Client: Which surface of the target does this minibinder cover? It has 80 residues, and the target is a DUF1735 domain-containing protein from Hymenobacter.

Target sequence: MFSCEKDFGNNLGPLEDSVADIPVTVTNAEFFERYPGVTTSVAAGGNINIQLAIPADKGKIKQITKVATGTATSLNFTNLNSTAASTSYNTAPIPGNGSNTITFTTTLKDYLPYRVRVGTSAGPIGPKAGTPAVDTIPVPSTTAVPTDIGFYFRIELEDGTILIPMPVRVRVIP

Starting binder: MSLVFKIERDDTGQKDIVKVYDEREVNDEYVFYKAMYIRDGIAKAIEFYAYEDEDGNLRASDVRDDDAPSPYRARVRRLR

Modelled complex:
């Protein structure tokens, strides 16, 4: 029976079992505001480094099948869920290394063409209207509102399990 | 780690396992949750107000769900 006392655990079918709780952590997170966060400095070159891990006893990461970006103020899975190739940040799956960890690296310079291609759904930072400055790292917005890019990951484990963690908040600072 | 609920939509009976990433105590009776779930390999966002009914059962109201055009009511059960 589905009232509060029936066995609700992992008995809801195979898909619900596949979403069963294998946590993904951001091992280099610098802060946490609803999601784990890292910073990237425009002055230091706009480098973005995101280190992801699952518990070592829960499996090995085969690959990141898709990376997409979005806003960080609320969850928006539109770009991650899309089947259109244009919404993929990565051009090919990012292979793991036979372990429970994987590192994703990129830059704001690499993000800008994606943001131009995908538009405002990819995040708040982009060229000003009519100035697609793909060679220019965008200036952060006002100090009253942080300039955050949400990085979303679809991860495949070696046993075929698909994990979609919380997004990673990439905060742009000068 | 994060809170996990089982949620069952009152009008359709659809069940999902939702992983909470944000919570805010609204008052003595209500907590507002923001969460996500995965169905058929597709991630969805969901948010709702949770409260205990007169019988002590956990309920959700004003459930706003990426998969639904209108808010709905649901039963919830904490799993973690």
């Amino acid at each position: 029976m589905f009232s509060c006392e029936k066995d609700f655990g992992n008995n809801l079918g195979p898909l619900e079992d596949s979403v069963a709780d294998i946590p993904v952590t951001v091992t280099n997170a610098e802060f946490f505001e609803r999601y784990p966060g890292v910073t990237t400095s425009v002055a230091a070159g706009g480098n973005i480094n995101i280190q992801l891990a699952i518990p070592a006893d829960k499996g090995k990461i085969k690959q990141i099948t898709k990376v997409a970006t979005g806003t960080a103020t609320s969850l928006n899975f539109t770009n991650l869920n899309s089947t259109a190739a244009s919404t993929s940040y990565n051009t090919a799956p990012i292979p793991g290394n036979g372990s429970n960890t994987i590192t994703f690296t990129t830059t704001l310079k690499d993000y800008l063409p994606y943001r131009v291609r995908v538009g405002t759904s990819a995040g708040p930072i982009g060229p000003k209207a009519g100035t697609p400055a793909v060679d220019t790292i965008p200036v952060p917005s006002t100090t009253a509102v942080p300039t955050d890019i949400g990085f979303y990951f679809r991860i495949e484990l070696e046993d075929g399990t698909i994990l979609i963690p919380m997004p990673v908040r990439v905060r742009v600072i000068p | 780690m994060s809170l996990v609920f089982k949620i069952e939509r009152d009008d359709t009976g659809q069940k999902d396992i939702v992983k909470v990433y944000d919570e805010r105590e609204v008052n003595d009776e209500y907590v507002f949750y923001k969460a996500m779930y995965i169905r058929d390999g597709i991630a969805k966002a969901i948010e709702f107000y949770a409260y205990e009914d007169e019988d002590g059962n956990l309920r959700a109201s004003d459930v706003r769900d990426d998969d639904a055009p209108s808010p709905y009511r649901a039963r919830v059960r904490r799993l973690r």

Consultant: It covers a hydrophobic patch made of target L75, F77, I164 and M166, using Y21, M36, I38 and A43 from its own strands. Around that patch, binder D22 forms a salt bridge with target R34, and binder R80 with target D21. Other side chains rest on F8 and L12 near the target's N-terminus. All the structures and outcomes here are predicted, and none is measured.

Client: What does I17T+A43E do?

Consultant: It brings a large predicted loss, so the starting binder remains the parent sequence. Binder A43, on strand 4, sits against target F77 and I164 and makes a backbone hydrogen bond to N81, while binder I17 only grazes target V19. The new design cannot be placed reliably on the target. A charged glutamate probably fits badly among those hydrophobic side chains, though the effects of the two changes cannot be separated.

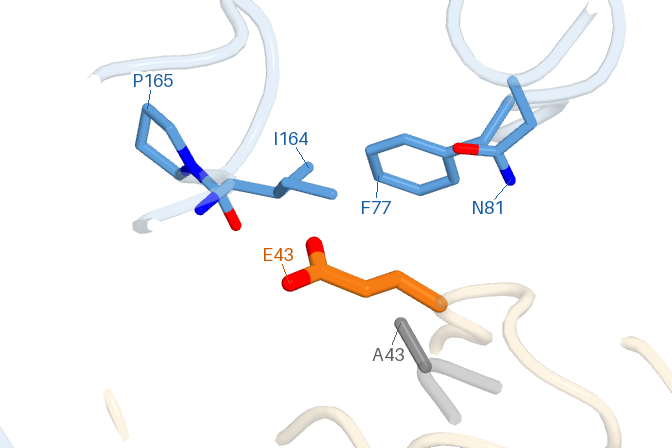
A43E beside target F77, N81 and I164, with the old side chain gray, the new one orange and target residues blue. These views use one predicted model apiece and draw its polar contacts as dashes; only those that persist from model to model count as bonds in the text.

Client: How about E8R+K44Q?

Consultant: That is a predicted gain, and it becomes the parent sequence. On strand 1, binder E8 brushes target F8, whereas R8 has no stable partner. On strand 4, lysine and glutamine at 44 both just reach target F77. The binder repositions, but these contacts do not explain the gain.

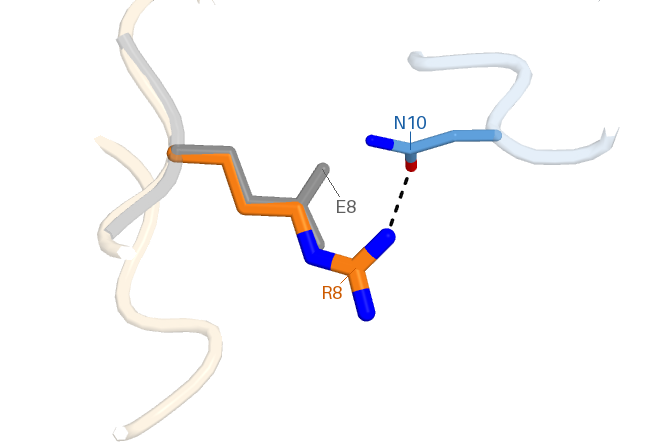
E8R near target N10, with the old binder laid onto the new pose.

Client: And K34R?

Consultant: A predicted loss, so lysine stays. On strand 3, binder K34 donates a hydrogen bond to target S74. Arginine gives that up and lies close to the target's own R34, where repulsion between positive charges is a likely cost.

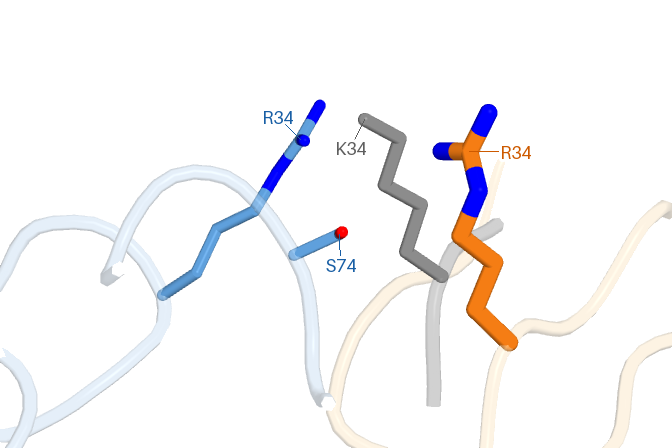
Binder K34R with target R34 and S74.

Client: What happens with N57S?

Consultant: The prediction is essentially unchanged, and the parent sequence stands. Binder N57, on strand 5, rests against target F8, and the shorter serine hardly reaches it. That contact appears to be worth little.

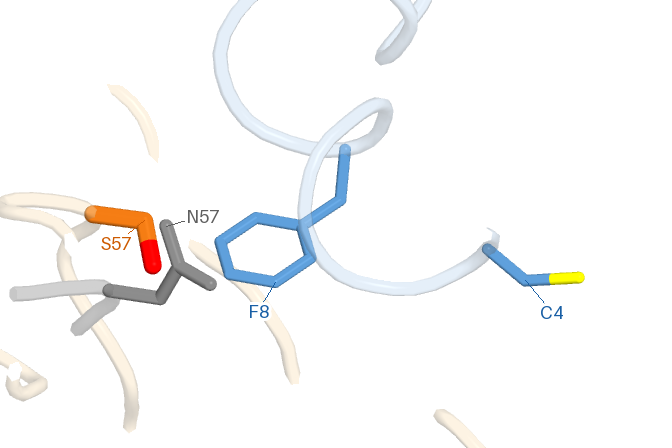
N57S with target C4 and F8.

Client: What about M36F?

Consultant: This design gives a predicted gain and is carried forward. Binder M36, on strand 3, lies against target L75, F77, I164 and M166, and phenylalanine keeps all but L75. As the binder shifts, its I17 meets target A20 and D21, and its K19 hydrogen-bonds to the backbone of target I164, although its Y21 leaves target R34. The broad, rigid ring may seat the binder in a way that helps neighboring strand 2 engage.

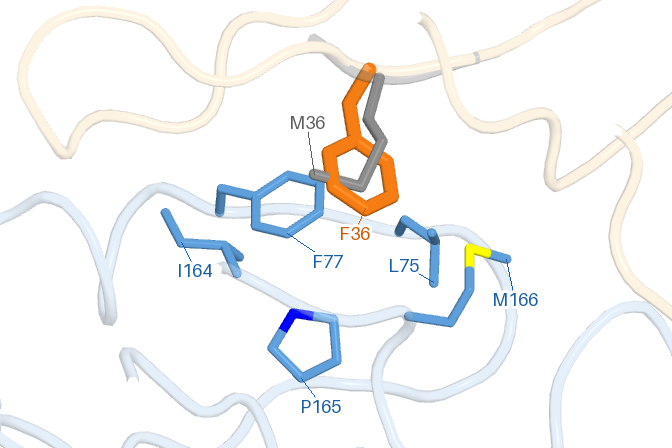
M36F among target L75, F77, I164 and M166.

Client: How does Y21V fare?

Consultant: It shows a predicted loss and is dropped. Binder Y21, on strand 2, contacts target L75 and M166. Valine keeps both and adds target Y35, but the binder moves: its I17 leaves target A20, and its K19 and F36 both lose target I164. The smaller, branched side chain seems to hold its local contacts at the expense of the wider fit.

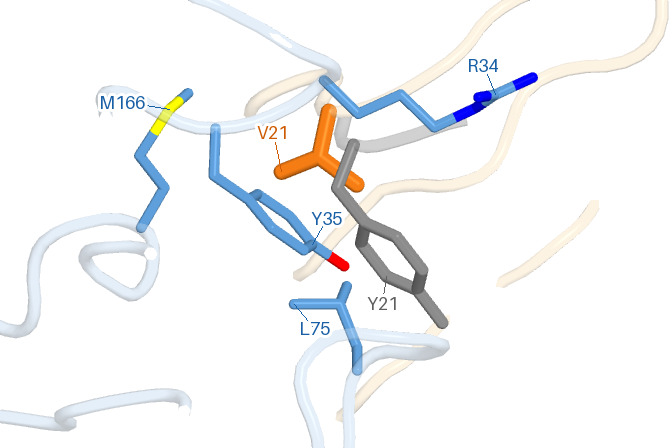
Y21V with target Y35, L75 and M166.

Client: And Y21F+N57D?

Consultant: The prediction stays level, so neither change is kept. Phenylalanine retains target L75 and M166 and adds Y35, T73 and S74, while binder position 57 has no lasting contact before or after. In the shifted pose, binder K19 gains a salt bridge to target D21 and binder I17 loses target A20. Taken with the valine result, this suggests that the ring at 21 matters more than its hydroxyl.

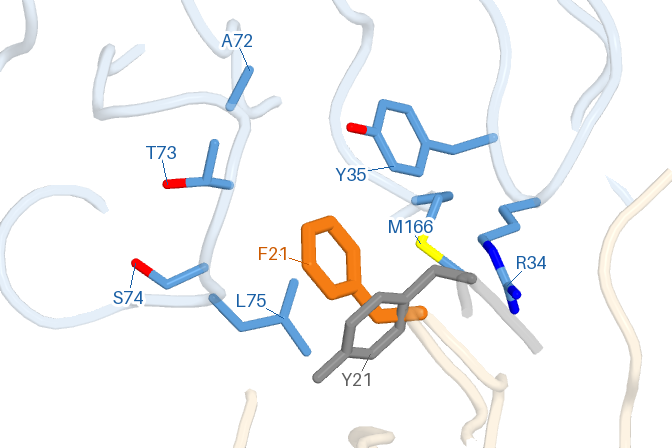
Y21F with target Y35, T73, S74, L75 and M166.

Client: What does N57R do?

Consultant: It makes no real predicted difference, and asparagine stays. In this parent sequence, binder N57 has no regular partner. The longer arginine skims target K6, D7 and G9, apparently too lightly to matter.

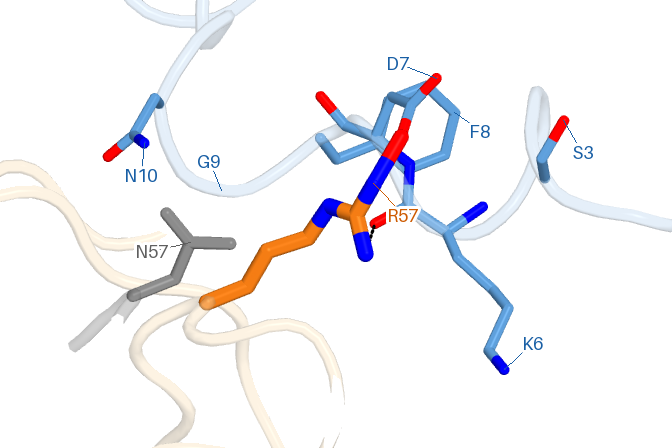
N57R near target K6, D7 and G9.

Client: What comes of F36I?

Consultant: A predicted loss, so phenylalanine is retained. Isoleucine holds target F77 and M166 but lets go of I164. The binder resettles, and its Y21 and K34 gain hydrogen bonds to the target's L75 backbone and S74, respectively. However, binder I17 and K19 lose the contacts that arrived with F36. Hydrophobicity alone seems insufficient, perhaps because a side chain branched near the backbone cannot spread across the patch as a ring does.

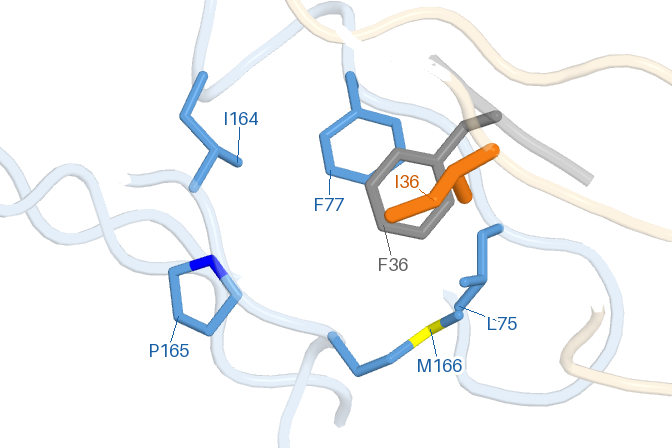
F36I with target F77, I164 and M166.

Client: And N57I?

Consultant: The predicted effect is neutral, leaving the parent sequence as it is. Isoleucine brushes target K6 and G9, where asparagine makes no stable contact. Elsewhere, the binder's own K6 gains a hydrogen bond to the backbone of target V19, and binder R8 comes off target F8.

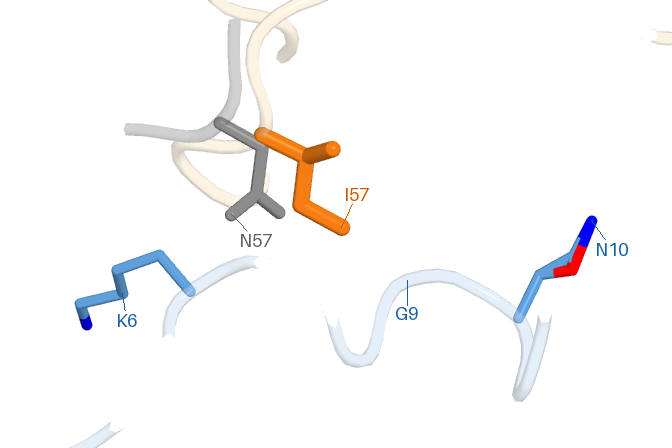
N57I near target K6, G9 and N10.

Client: How about K6N+R8S+F36M?

Consultant: Together they produce a predicted loss and are set aside. On strand 1, binder K6 and R8 both lean on target L12, and R8 also contacts target F8 and hydrogen-bonds to the N11 backbone. Their shorter replacements lose all of this. Methionine at 36 trades target I164 for L75, and binder I17 and K19 again lose contacts as the pose moves. Either region could be responsible.

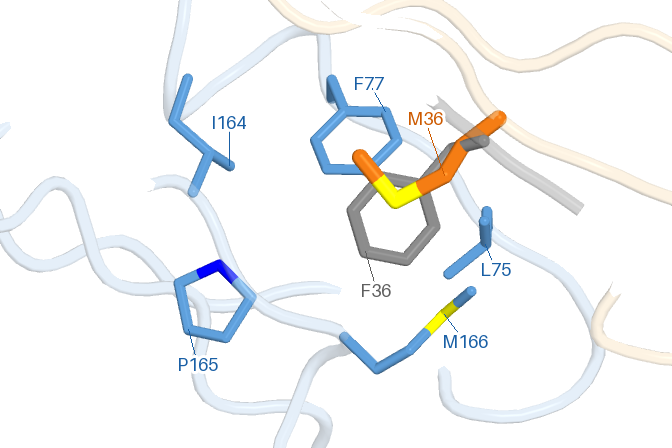
F36M with target L75, F77, I164 and M166.

Client: What about D22N+R75Y?

Consultant: The prediction holds about even, and the design is not adopted. Neutral asparagine at binder position 22 loses the salt bridge to target R34. On strand 6, binder R75 lies against target F8 and hydrogen-bonds to its backbone, whereas tyrosine only grazes it. These outlying contacts look dispensable, or else the accompanying shift compensates for them.

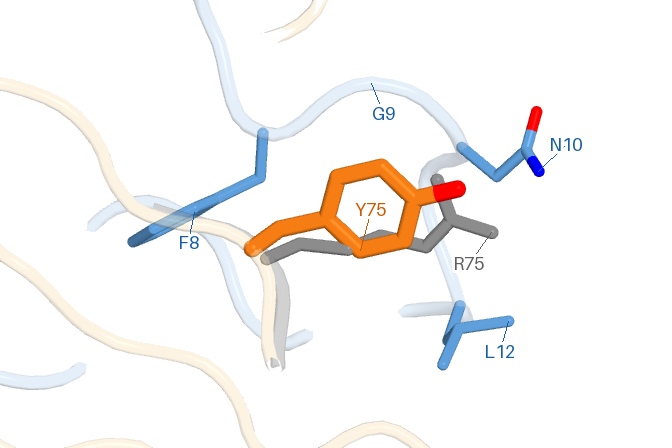
R75Y near target F8, G9, N10 and L12.

Client: What does I38V do?

Consultant: It yields a predicted gain and joins the parent sequence. Both side chains, on strand 3, contact target I164. No new contact appears, and some lapse: binder R8 with target F8, binder D22's packing against target R34, and binder F36 with target I164. Being one carbon smaller may ease the fit, but the contacts offer no clear explanation.

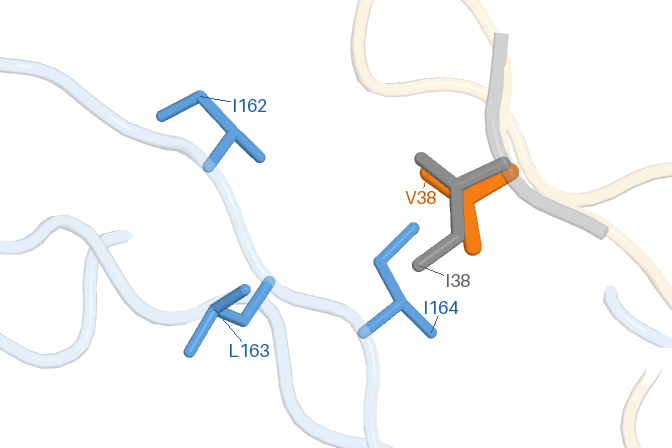
I38V with target I162, L163 and I164.

Client: And V76I?

Consultant: There is no appreciable predicted effect, so valine stays. Neither side chain at this strand 6 position engages the target, which probably leaves the extra carbon with nothing to contribute.

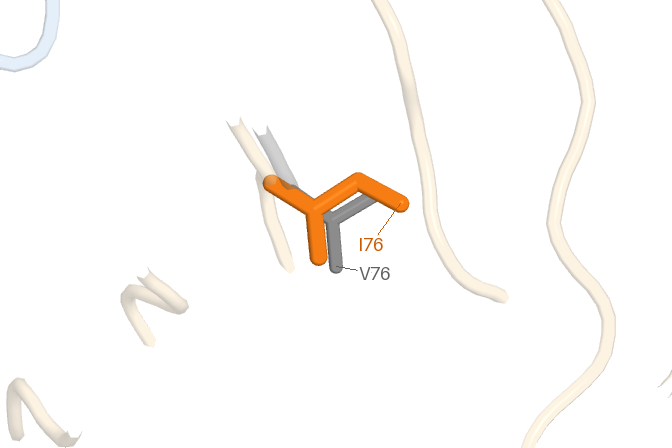
V76I, with no target residue close enough to be drawn.

Client: How does K15R compare?

Consultant: It roughly ties with the parent sequence in the prediction and is not kept. Binder K15, on strand 2, lies along target L15 and hydrogen-bonds to its backbone. Arginine preserves the charge and that packing, and exchanges the hydrogen bond for contact with target P14, seemingly an even trade.

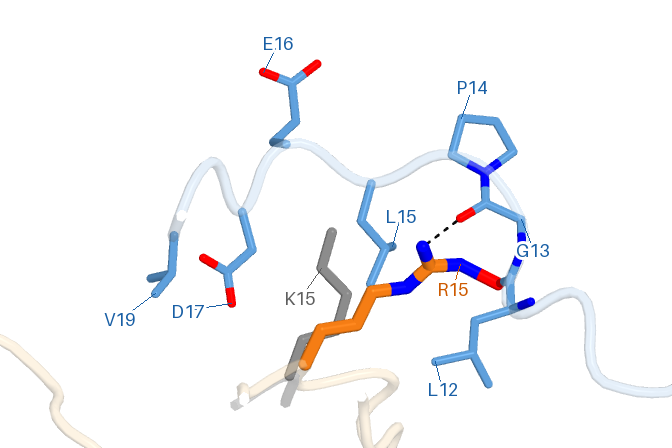
Binder K15R with target P14 and L15.

Client: What about K15A+F36V?

Consultant: The predicted loss is large, and both changes are discarded. Alanine gives up target L15 and scarcely reaches L12. Binder F36 now spans target L75, F77, M166 and P167, while valine manages only F77 and M166. The binder shifts and picks up the hydrogen bonds seen with F36I, but its I17 loses target V19 and A20, and its K19 loses target I164. That resemblance points toward the missing ring, although K15A may share the cost.

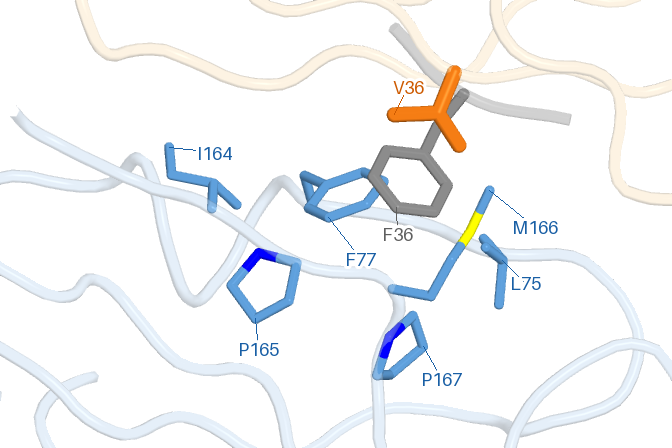
F36V with target L75, F77, M166 and P167.

Client: What happens with K19R+Y37L+A45I?

Consultant: A predicted gain makes this the new parent sequence. On strand 2, binder R19 forms a salt bridge with target D21, replacing lysine's hydrogen bond to the backbone of target I164. On strand 4, binder I45 reaches target L75 and F77, where alanine has no firm contact. Binder position 37 has no regular partner either way. As the pose adjusts, binder M1 gains a backbone hydrogen bond to target R34 and binder F36 regains target I164, while binder R8 leaves target L12. Both the charge pairing and the added hydrophobic cover are plausible causes, but no change is isolated.

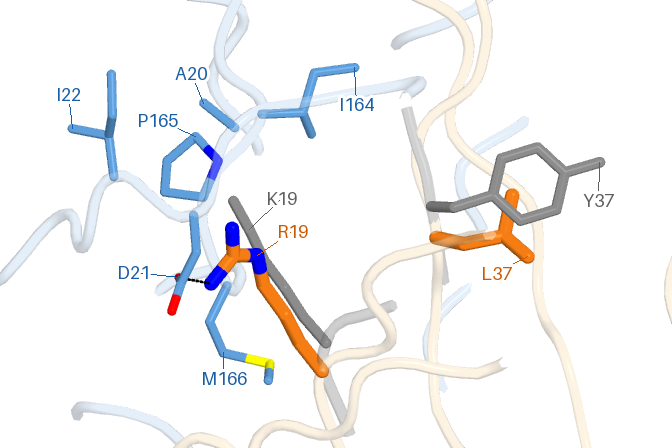
K19R and Y37L with target D21, I164 and M166.

Client: And F36M by itself on this parent sequence?

Consultant: It gives a predicted loss, so F36 stays. The ring covers target L75, F77 and the stretch from I164 to P167, while methionine misses L75 and P167. The binder shifts, and its M1, L3 and E23 all release target R34, though its D22 forms a salt bridge there. This supports the idea that the ring helps position the whole interface.

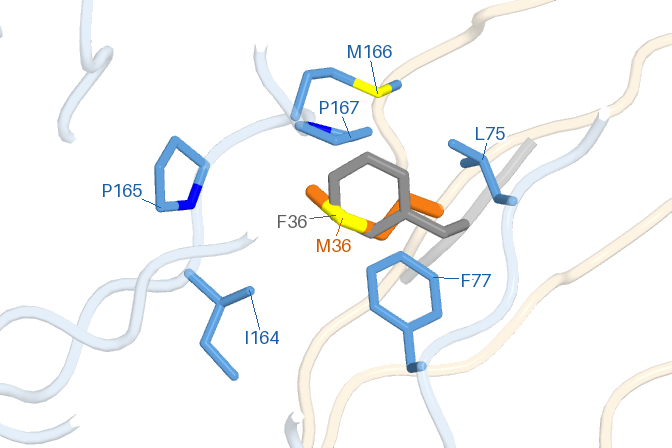
F36M with target L75, F77, I164, M166 and P167.

Client: Which design is best overall?

Consultant: The one carrying E8R+K19R+M36F+Y37L+I38V+K44Q+A45I. It shows a large predicted gain over the start, and its interface is modelled with confidence.

Final sequence: MSLVFKIRRDDTGQKDIVRVYDEREVNDEYVFYKAFLVRDGIAQIIEFYAYEDEDGNLRASDVRDDDAPSPYRARVRRLR

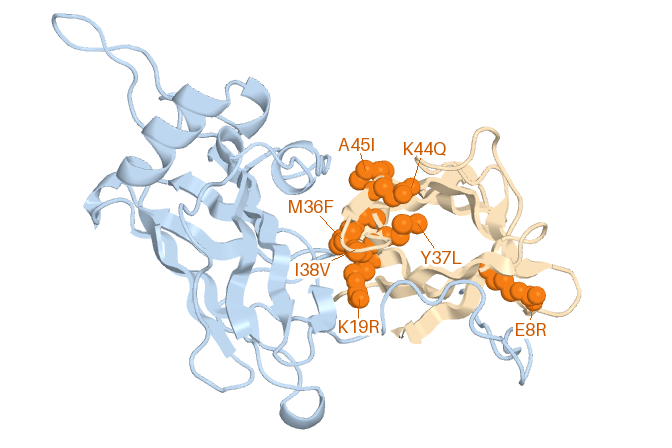
The whole final complex, with the target pale blue, the binder pale orange and side chains that differ from the start as orange spheres.

Client: So what does this target want from a binder?

Consultant: The predictions favor closely fitted hydrophobic cover over target L75, F77 and I164 to P167. The clearest preference is phenylalanine at binder position 36. Around it they favor an aromatic ring at 21 and valine over isoleucine at 38. Alanine at 43 and isoleucine at 45 also appear to suit the patch, though that evidence comes from combined changes.

At the edges, the favored design pairs charges: binder R19 and R80 with target D21, and binder E23 with target R34. Binder G41 and A43 add backbone hydrogen bonds to target R154 and N81, respectively. The changes at binder positions 57 and 76 matter little.

The predictions argue against methionine or branched aliphatic side chains at binder position 36, valine at 21, probably a charge at 43, and arginine at 34, where it faces the target's own positive charge.